# A nanobody against a DUF3024 protein, mutation by mutation

The surface covered by this nanobody consisted of several strands, a methionine-bearing stretch of helix and neighboring loops, one rich in aspartate. It belonged to a DUF3024 domain-containing protein from Oceanospirillales. Every structure and binding outcome below was computed, and none was measured.

Target sequence: MDKKISANPALLSLSEVASDAHLRIQQDFADINPVIGVMQGMRRMGIPADVMSIDCLQTRKRILIVLHDEHPGLIQYQYTFIDQDPGDDYQAVKNTDFNADVLYHWISEYFMK

Starting nanobody: QVQLVETGGGLVQPGGSLRLSCTASGFTFGHFILNWVRQAPGKGLEWLSGIFRPIGAKYYADSVKGRFTISRDNAKNTLYLQMNSLQPDDTAVYFCARVVLLTGGLFRTYWGQGTQVTVSS

Co-folded model of the target and the binder:
Amino acid sequence: MDKKISANPALLSLSEVASDAHLRIQQDFADINPVIGVMQGMRRMGIPADVMSIDCLQTRKRILIVLHDEHPGLIQYQYTFIDQDPGDDYQAVKNTDFNADVLYHWISEYFMK
Amino acid sequence: QVQLVETGGGLVQPGGSLRLSCTASGFTFGHFILNWVRQAPGKGLEWLSGIFRPIGAKYYADSVKGRFTISRDNAKNTLYLQMNSLQPDDTAVYFCARVVLLTGGLFRTYWGQGTQVTVSS
């Protein structure tokens, strides 16, 4: 398992979804190459969550995704910017409603504007 | 350049209260996690409390839960720690730490220089 991603099934599933969506974005938009990052280090600071960031370096737009242990059936996310503090308002989608098609649309709709 | 300055430390009697402040100055981008950490004489760093900015949740170490309260004022770029019912073993240098999420899963931690809290009769 690369980058010491722990045996968290939700994070593994999210990573697979992100890989699929990223590939489709690259196929459909030759000029778009989102940068995806995974951060688990918050757990060492007592915060029970993992985070994925999906960044457009050209526009500085960011999709921030949070998997919080207290909300195990939810994908929480926010449209924000690399250079700004995230807001307190998050949207949520159920894990069972989340897939590569959904993420592809989040990326294409937010980064292409 | 980002600088963090803690204020509000001092000498207080057992059972007393103090409020610490941590103000950021300079160019500041993305405050992902806001924390208070302390170091007692001859001991290592002890994490006390944090705010997880993506969802606004507040977390506390068991040693301070119920006595300490973390809060923030975004307009003033200031993090607070209200400390009640202080006891001699709370004597330490208190630091604020702010975590900024960079691209690609990288992050950077900014530390203040600390403020001394001494609880003694």

Residues were numbered sequentially along each chain, without an antibody numbering scheme. All mutations were in the binder, whose three recognition loops are called CDR1, CDR2 and CDR3. Each variant was built on and compared with the working design, the best so far, and only improvements were carried forward.

## The target's helix and the surface around H68

The first variant, I to Y at position 33 in CDR1, was predicted to bind about as well as the starting design. Tyrosine kept isoleucine's contacts with target M42 and I47, reached M45 and hydrogen-bonded to its backbone. The larger side chain apparently fitted, but its extra contacts brought no clear benefit.

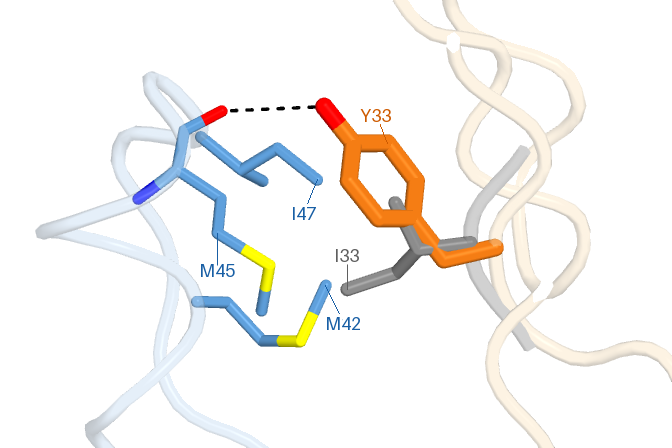
I to Y at position 33, with the old side chain in gray, the new one in orange, and target M42, M45 and I47 in blue. The close-ups each come from a single predicted structure, whose polar contacts are dashed; some don't hold up in repeat predictions, and the text doesn't count them.

With Y to F at position 59 and G to A at position 105, the complex was predicted to form far less readily. Binder Y59 had rested against target I47 and P48 and hydrogen-bonded to H68, while binder G105 had only grazed target G37, V38 and S53. The variant could not be placed reliably, and the effects of the missing hydroxyl and the added methyl could not be separated.

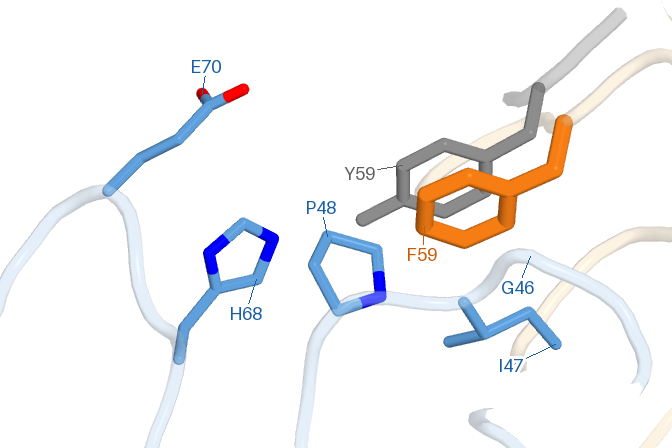
Y to F at position 59, shown with target I47, P48 and H68.

When I to V at position 55 was applied in CDR2, predicted binding stayed roughly flat. Isoleucine had leaned on target H68 and Y90, whereas the shorter valine only brushed H68 and Q76. That packing therefore seemed to contribute little.

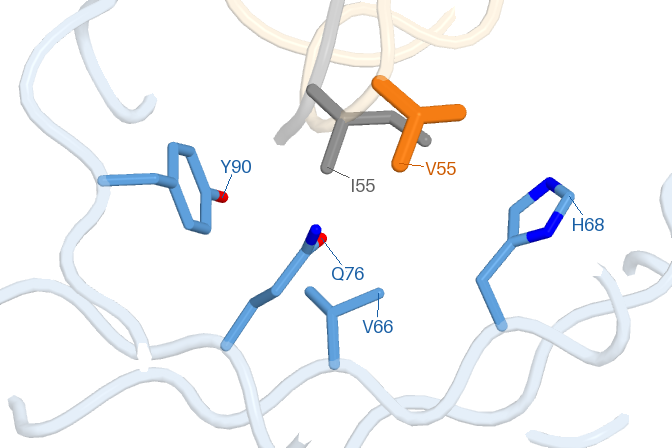
I to V at position 55, near target H68, Q76 and Y90.

## The acidic loop and its neighbors, facing CDR1 and CDR2

The mutation R to L at position 53 in CDR2 gave a binder predicted to be tighter, and it became the working design. Arginine had formed a salt bridge with target D85, while leucine lay against both D85 and P86. Elsewhere, binder H31 gained a hydrogen bond to target D85, and binder F32 lost contact with target M39 and L64. Nonpolar packing may have outweighed the salt bridge, since charged groups pay a price for shedding water.

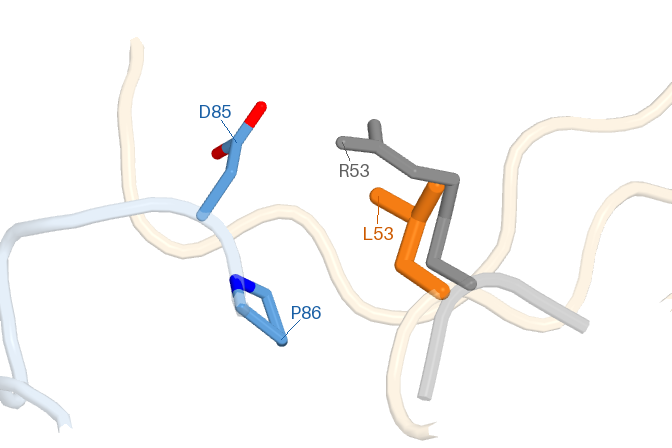
R to L at position 53, beside target D85 and P86.

With H to Y at position 31 in CDR1, binding was expected to stay about level. Tyrosine kept the packing and backbone hydrogen bond to target D85 but lost histidine's side-chain bond, which suggested that bond was dispensable. Binder L102 also lost its backbone hydrogen bond to target R62, at no evident net cost.

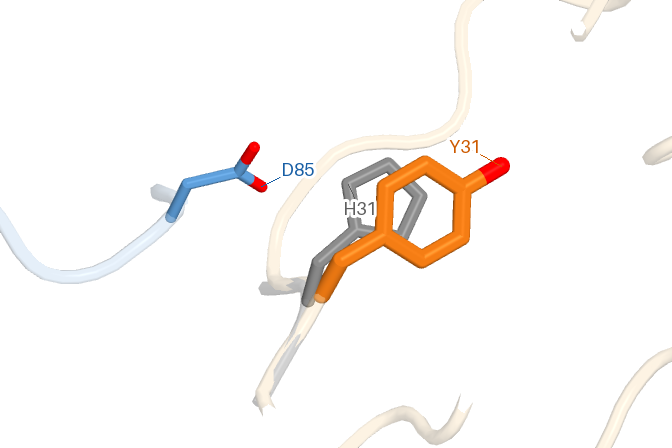
H to Y at position 31, beside target D85.

The variant carrying Y to L at position 59 had far weaker predicted binding than the working design. No dependable arrangement of the complex emerged. Leucine, though hydrophobic, presumably could not replace a ring against target I47 and P48 combined with a hydrogen bond to H68.

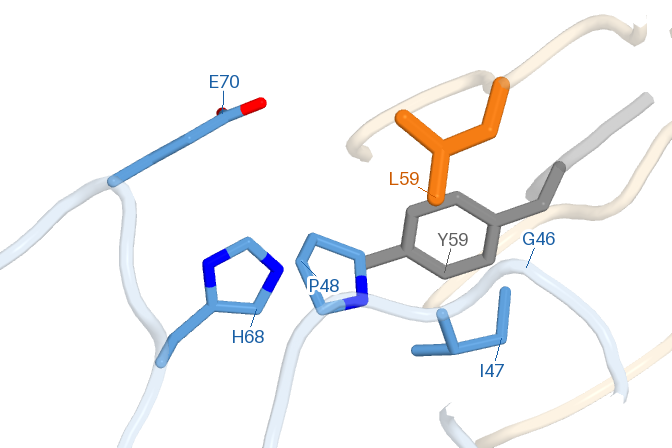
Y to L at position 59, shown with target I47, P48 and H68.

After G to K at position 30 and H to Y at position 31, the modelled complex formed less readily. Lysine lay along target D83, Q84 and D85, but glycine's backbone hydrogen bond to D85 disappeared. Binder Y31 kept only its backbone bond, and binder L101 and L102 lost theirs to target R62. Because the tyrosine alone had been neutral, lysine was the likelier cause, by itself or in combination.

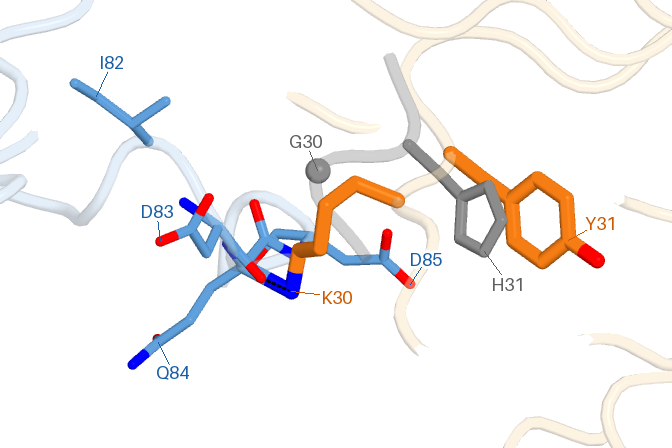
G to K at position 30 and H to Y at position 31, with target I82, D83, Q84 and D85.

When F to L at position 32 was applied in CDR1, predicted binding went up, and the mutation joined L53 in the working design. Phenylalanine had touched target M42 and V51, whereas leucine settled against M39. Contact with target V66 passed from binder I55 to P54, and binder R72 lost a salt bridge to target D85. A smaller hydrophobic residue may have fitted better, though the contacts alone did not explain the gain.

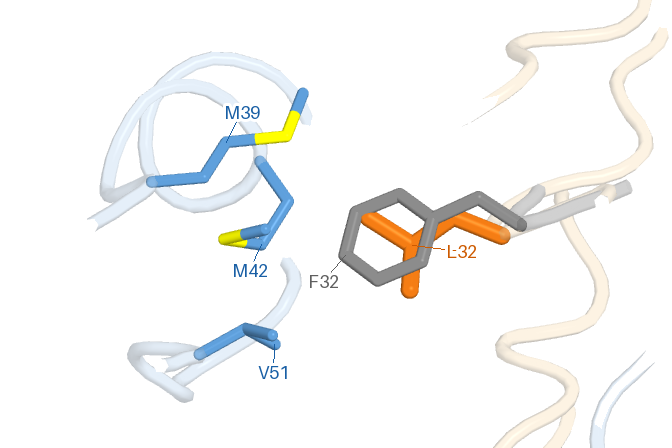
F to L at position 32, among target M39, M42 and V51.

The mutation L to K at position 53 gave a binder predicted to be looser. Lysine restored the salt bridge to target D85 and gave up contact with P86. Both positively charged residues had now ranked below leucine, supporting the inference that this position preferred nonpolar packing even beside an aspartate.

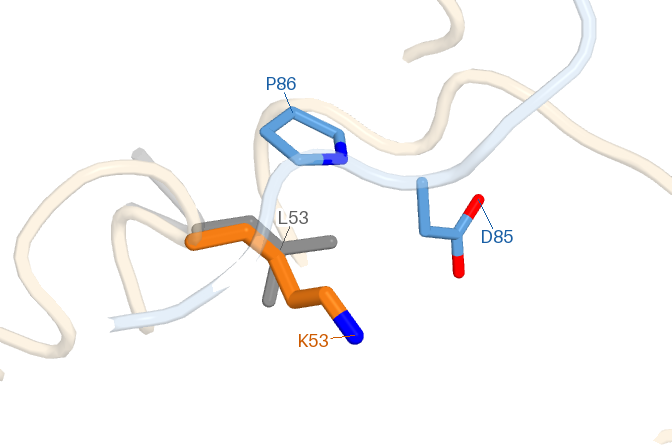
L to K at position 53, beside target D85 and P86.

With Y to Q at position 59, binding was expected to decrease sharply. Glutamine still hydrogen-bonded to target H68 and touched P48, but lost I47. In CDR1, binder G30 and H31 also lost their backbone bonds to target D85. A hydrogen bond without the aromatic ring seemed insufficient to keep the binder seated as before.

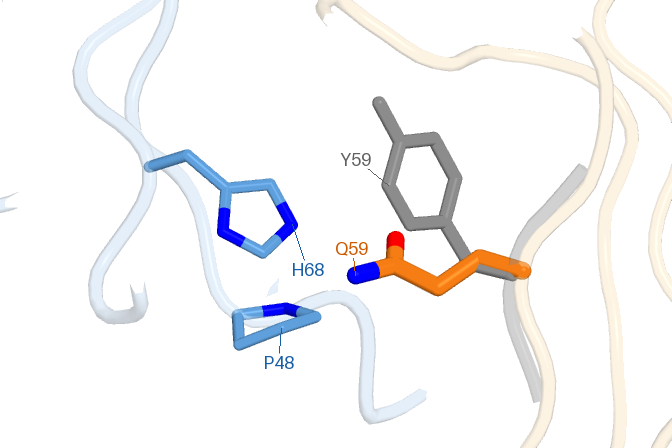
Y to Q at position 59, with target P48 and H68 and the old binder superimposed on the new pose.

The variant with G to E at position 30 had far weaker computed binding. Glutamate made a salt bridge to target R62, a backbone bond to I82 and contacts with Q84, D85 and P86. However, the backbone bond to D85 was lost, as with lysine, and binder F29 left target D83. A long side chain here probably disturbed the way CDR1 met the acidic loop.

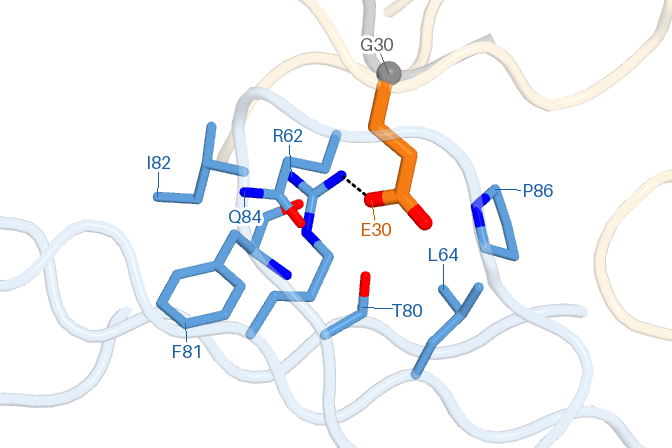
G to E at position 30, with target R62, I82, Q84 and P86.

With H to V at position 31 and I to V at position 33, the complex was predicted to form more readily, and both mutations entered the working design. Binder V31 kept the packing and backbone bond to target D85, while binder V33 retained target I47 but released M42. Binder L32 and F52 now reached that methionine, and the binder's framework W47 reached target G46. The smaller residues may have let their neighbors settle closer, but neither could be credited alone.

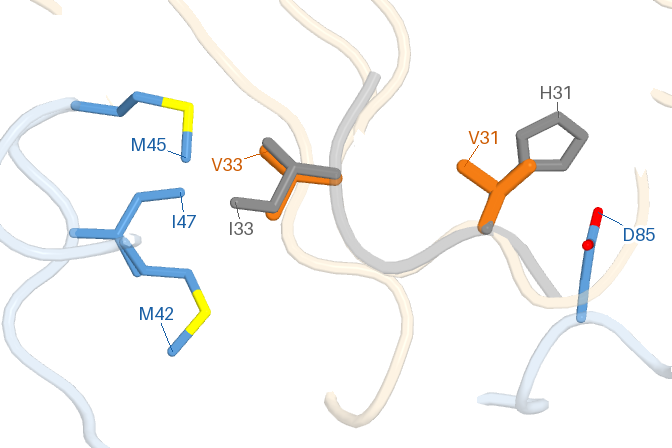
H to V at position 31 and I to V at position 33, with target M42, M45, I47 and D85.

## The strands and adjoining loops, facing CDR3 and CDR2

When T to E at position 103 was applied in CDR3, predicted binding went down. Threonine had touched target V35 and L57 and hydrogen-bonded to D55. Glutamate kept L57, reached I82 and formed a salt bridge with target R60, but lost V35 and the hydrogen bond. A negative charge so near target D55 may have been unfavorable.

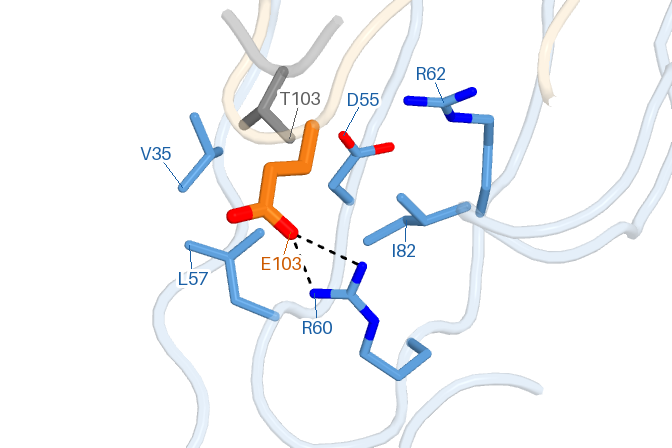
T to E at position 103, with target V35, D55, L57, R60 and I82.

The mutation F to N at position 52 in CDR2 gave a binder predicted to be far looser. Phenylalanine had covered a hydrophobic patch formed by target M42, I47, A49, V51 and V66. The variant had no trustworthy placement, plausibly because a small polar amide could not fill that patch.

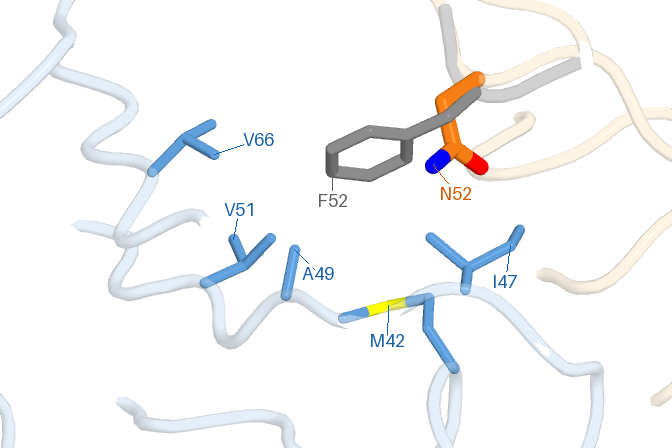
F to N at position 52, superimposed on the earlier design's pose, with target M42, I47, A49, V51 and V66.

With L to N at position 102 in CDR3, binding was expected to decrease. Leucine's backbone had hydrogen-bonded to target R62, which asparagine scarcely reached. The same bond had vanished harmlessly in the Y31 variant, so its loss was at most a partial explanation.

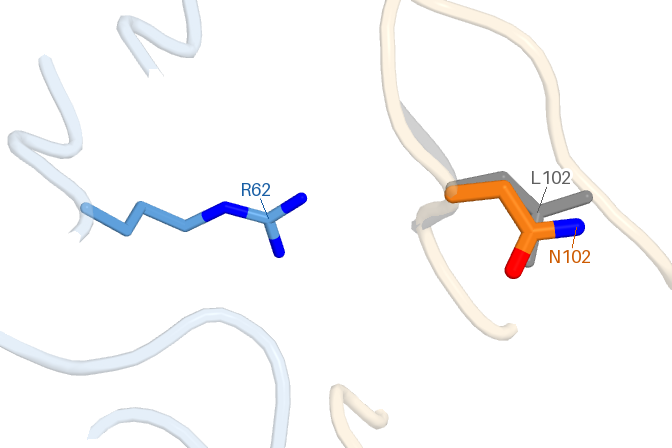
L to N at position 102, beside target R62.

The variant combining G to A at position 56 with Y to D at position 59 had far weaker predicted binding. Glycine had only skimmed target D88, and alanine made no lasting contact. Aspartate lost the bond to target H68 and merely grazed G46, I47 and P48. Earlier variants pointed to the missing tyrosine as the likely cause, although alanine was not tested alone.

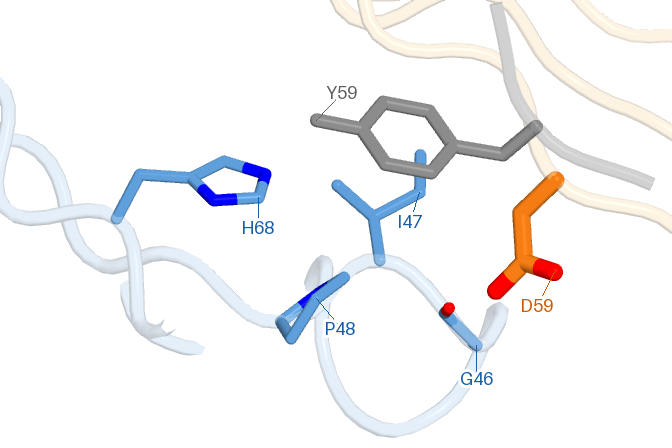
Y to D at position 59, with target G46, I47, P48 and H68.

After Y to G at position 59 and L to G at position 101, the modelled complex formed far less readily. Binder G59 held no stable contact. Binder G101 kept the backbone bond to target R62 but lost leucine's packing against M39 and R62, and binder L32 slipped away from target M42 and V51. Losing the tyrosine could have sufficed, so the value of the leucine remained uncertain.

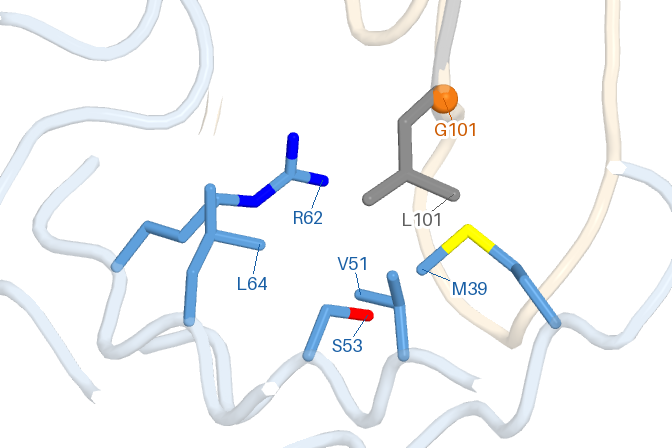
L to G at position 101, with target M39, V51, S53, R62 and L64.

When T to I at position 103 was applied, predicted binding stayed about flat. Isoleucine kept the contacts with target V35 and L57 and added I82, while giving up the hydrogen bond to D55. Set beside the glutamate variant, this suggested that uncharged packing mattered more here than that bond.

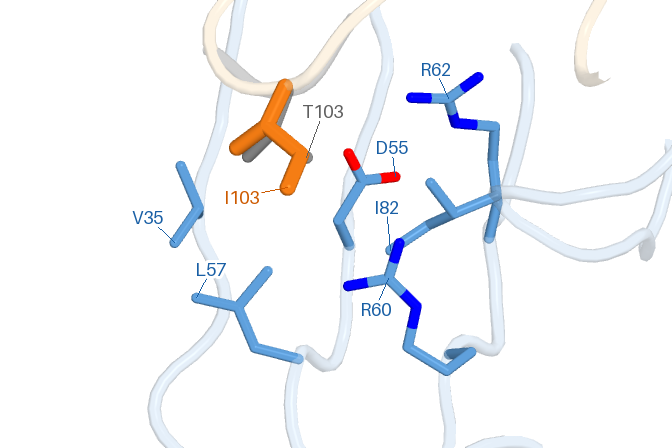
T to I at position 103, with target V35, D55, L57 and I82.

## The whole interface

The best design overall carried H to V at position 31, F to L at position 32, I to V at position 33 and R to L at position 53. Its predicted binding was far better than that of the start, and its interface was modelled with confidence.

Final nanobody: QVQLVETGGGLVQPGGSLRLSCTASGFTFGVLVLNWVRQAPGKGLEWLSGIFLPIGAKYYADSVKGRFTISRDNAKNTLYLQMNSLQPDDTAVYFCARVVLLTGGLFRTYWGQGTQVTVSS

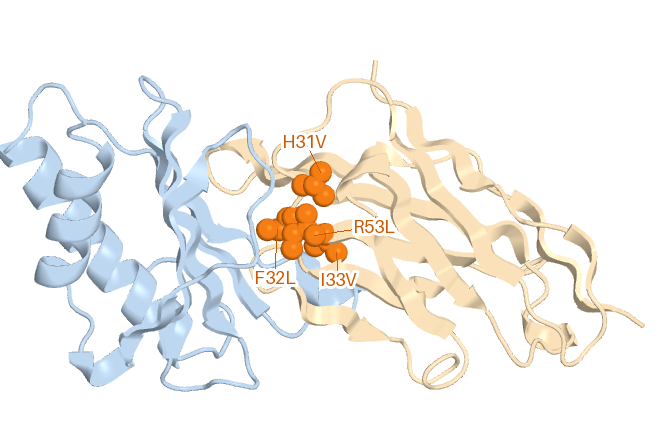
The final complex, with the target in pale blue, the binder in pale orange and the side chains that differ from the start as orange spheres.

The predictions favored two aromatic anchors in CDR2: binder F52 on the hydrophobic patch around target V51, and binder Y59 spanning target I47, P48 and H68. At the acidic loop, they favored glycine at binder position 30, backbone hydrogen bonds from positions 30 and 31 to target D85, and leucine at position 53. Modest aliphatic residues suited positions 31 to 33, with the valines supported only as a pair. In CDR3, leucine was preferred to asparagine at 102, and either threonine or isoleucine served at 103. The changes to avoid were replacing either aromatic anchor and placing the tested charged residues at 30, 53 or 103, where even new salt bridges came with weaker predicted binding.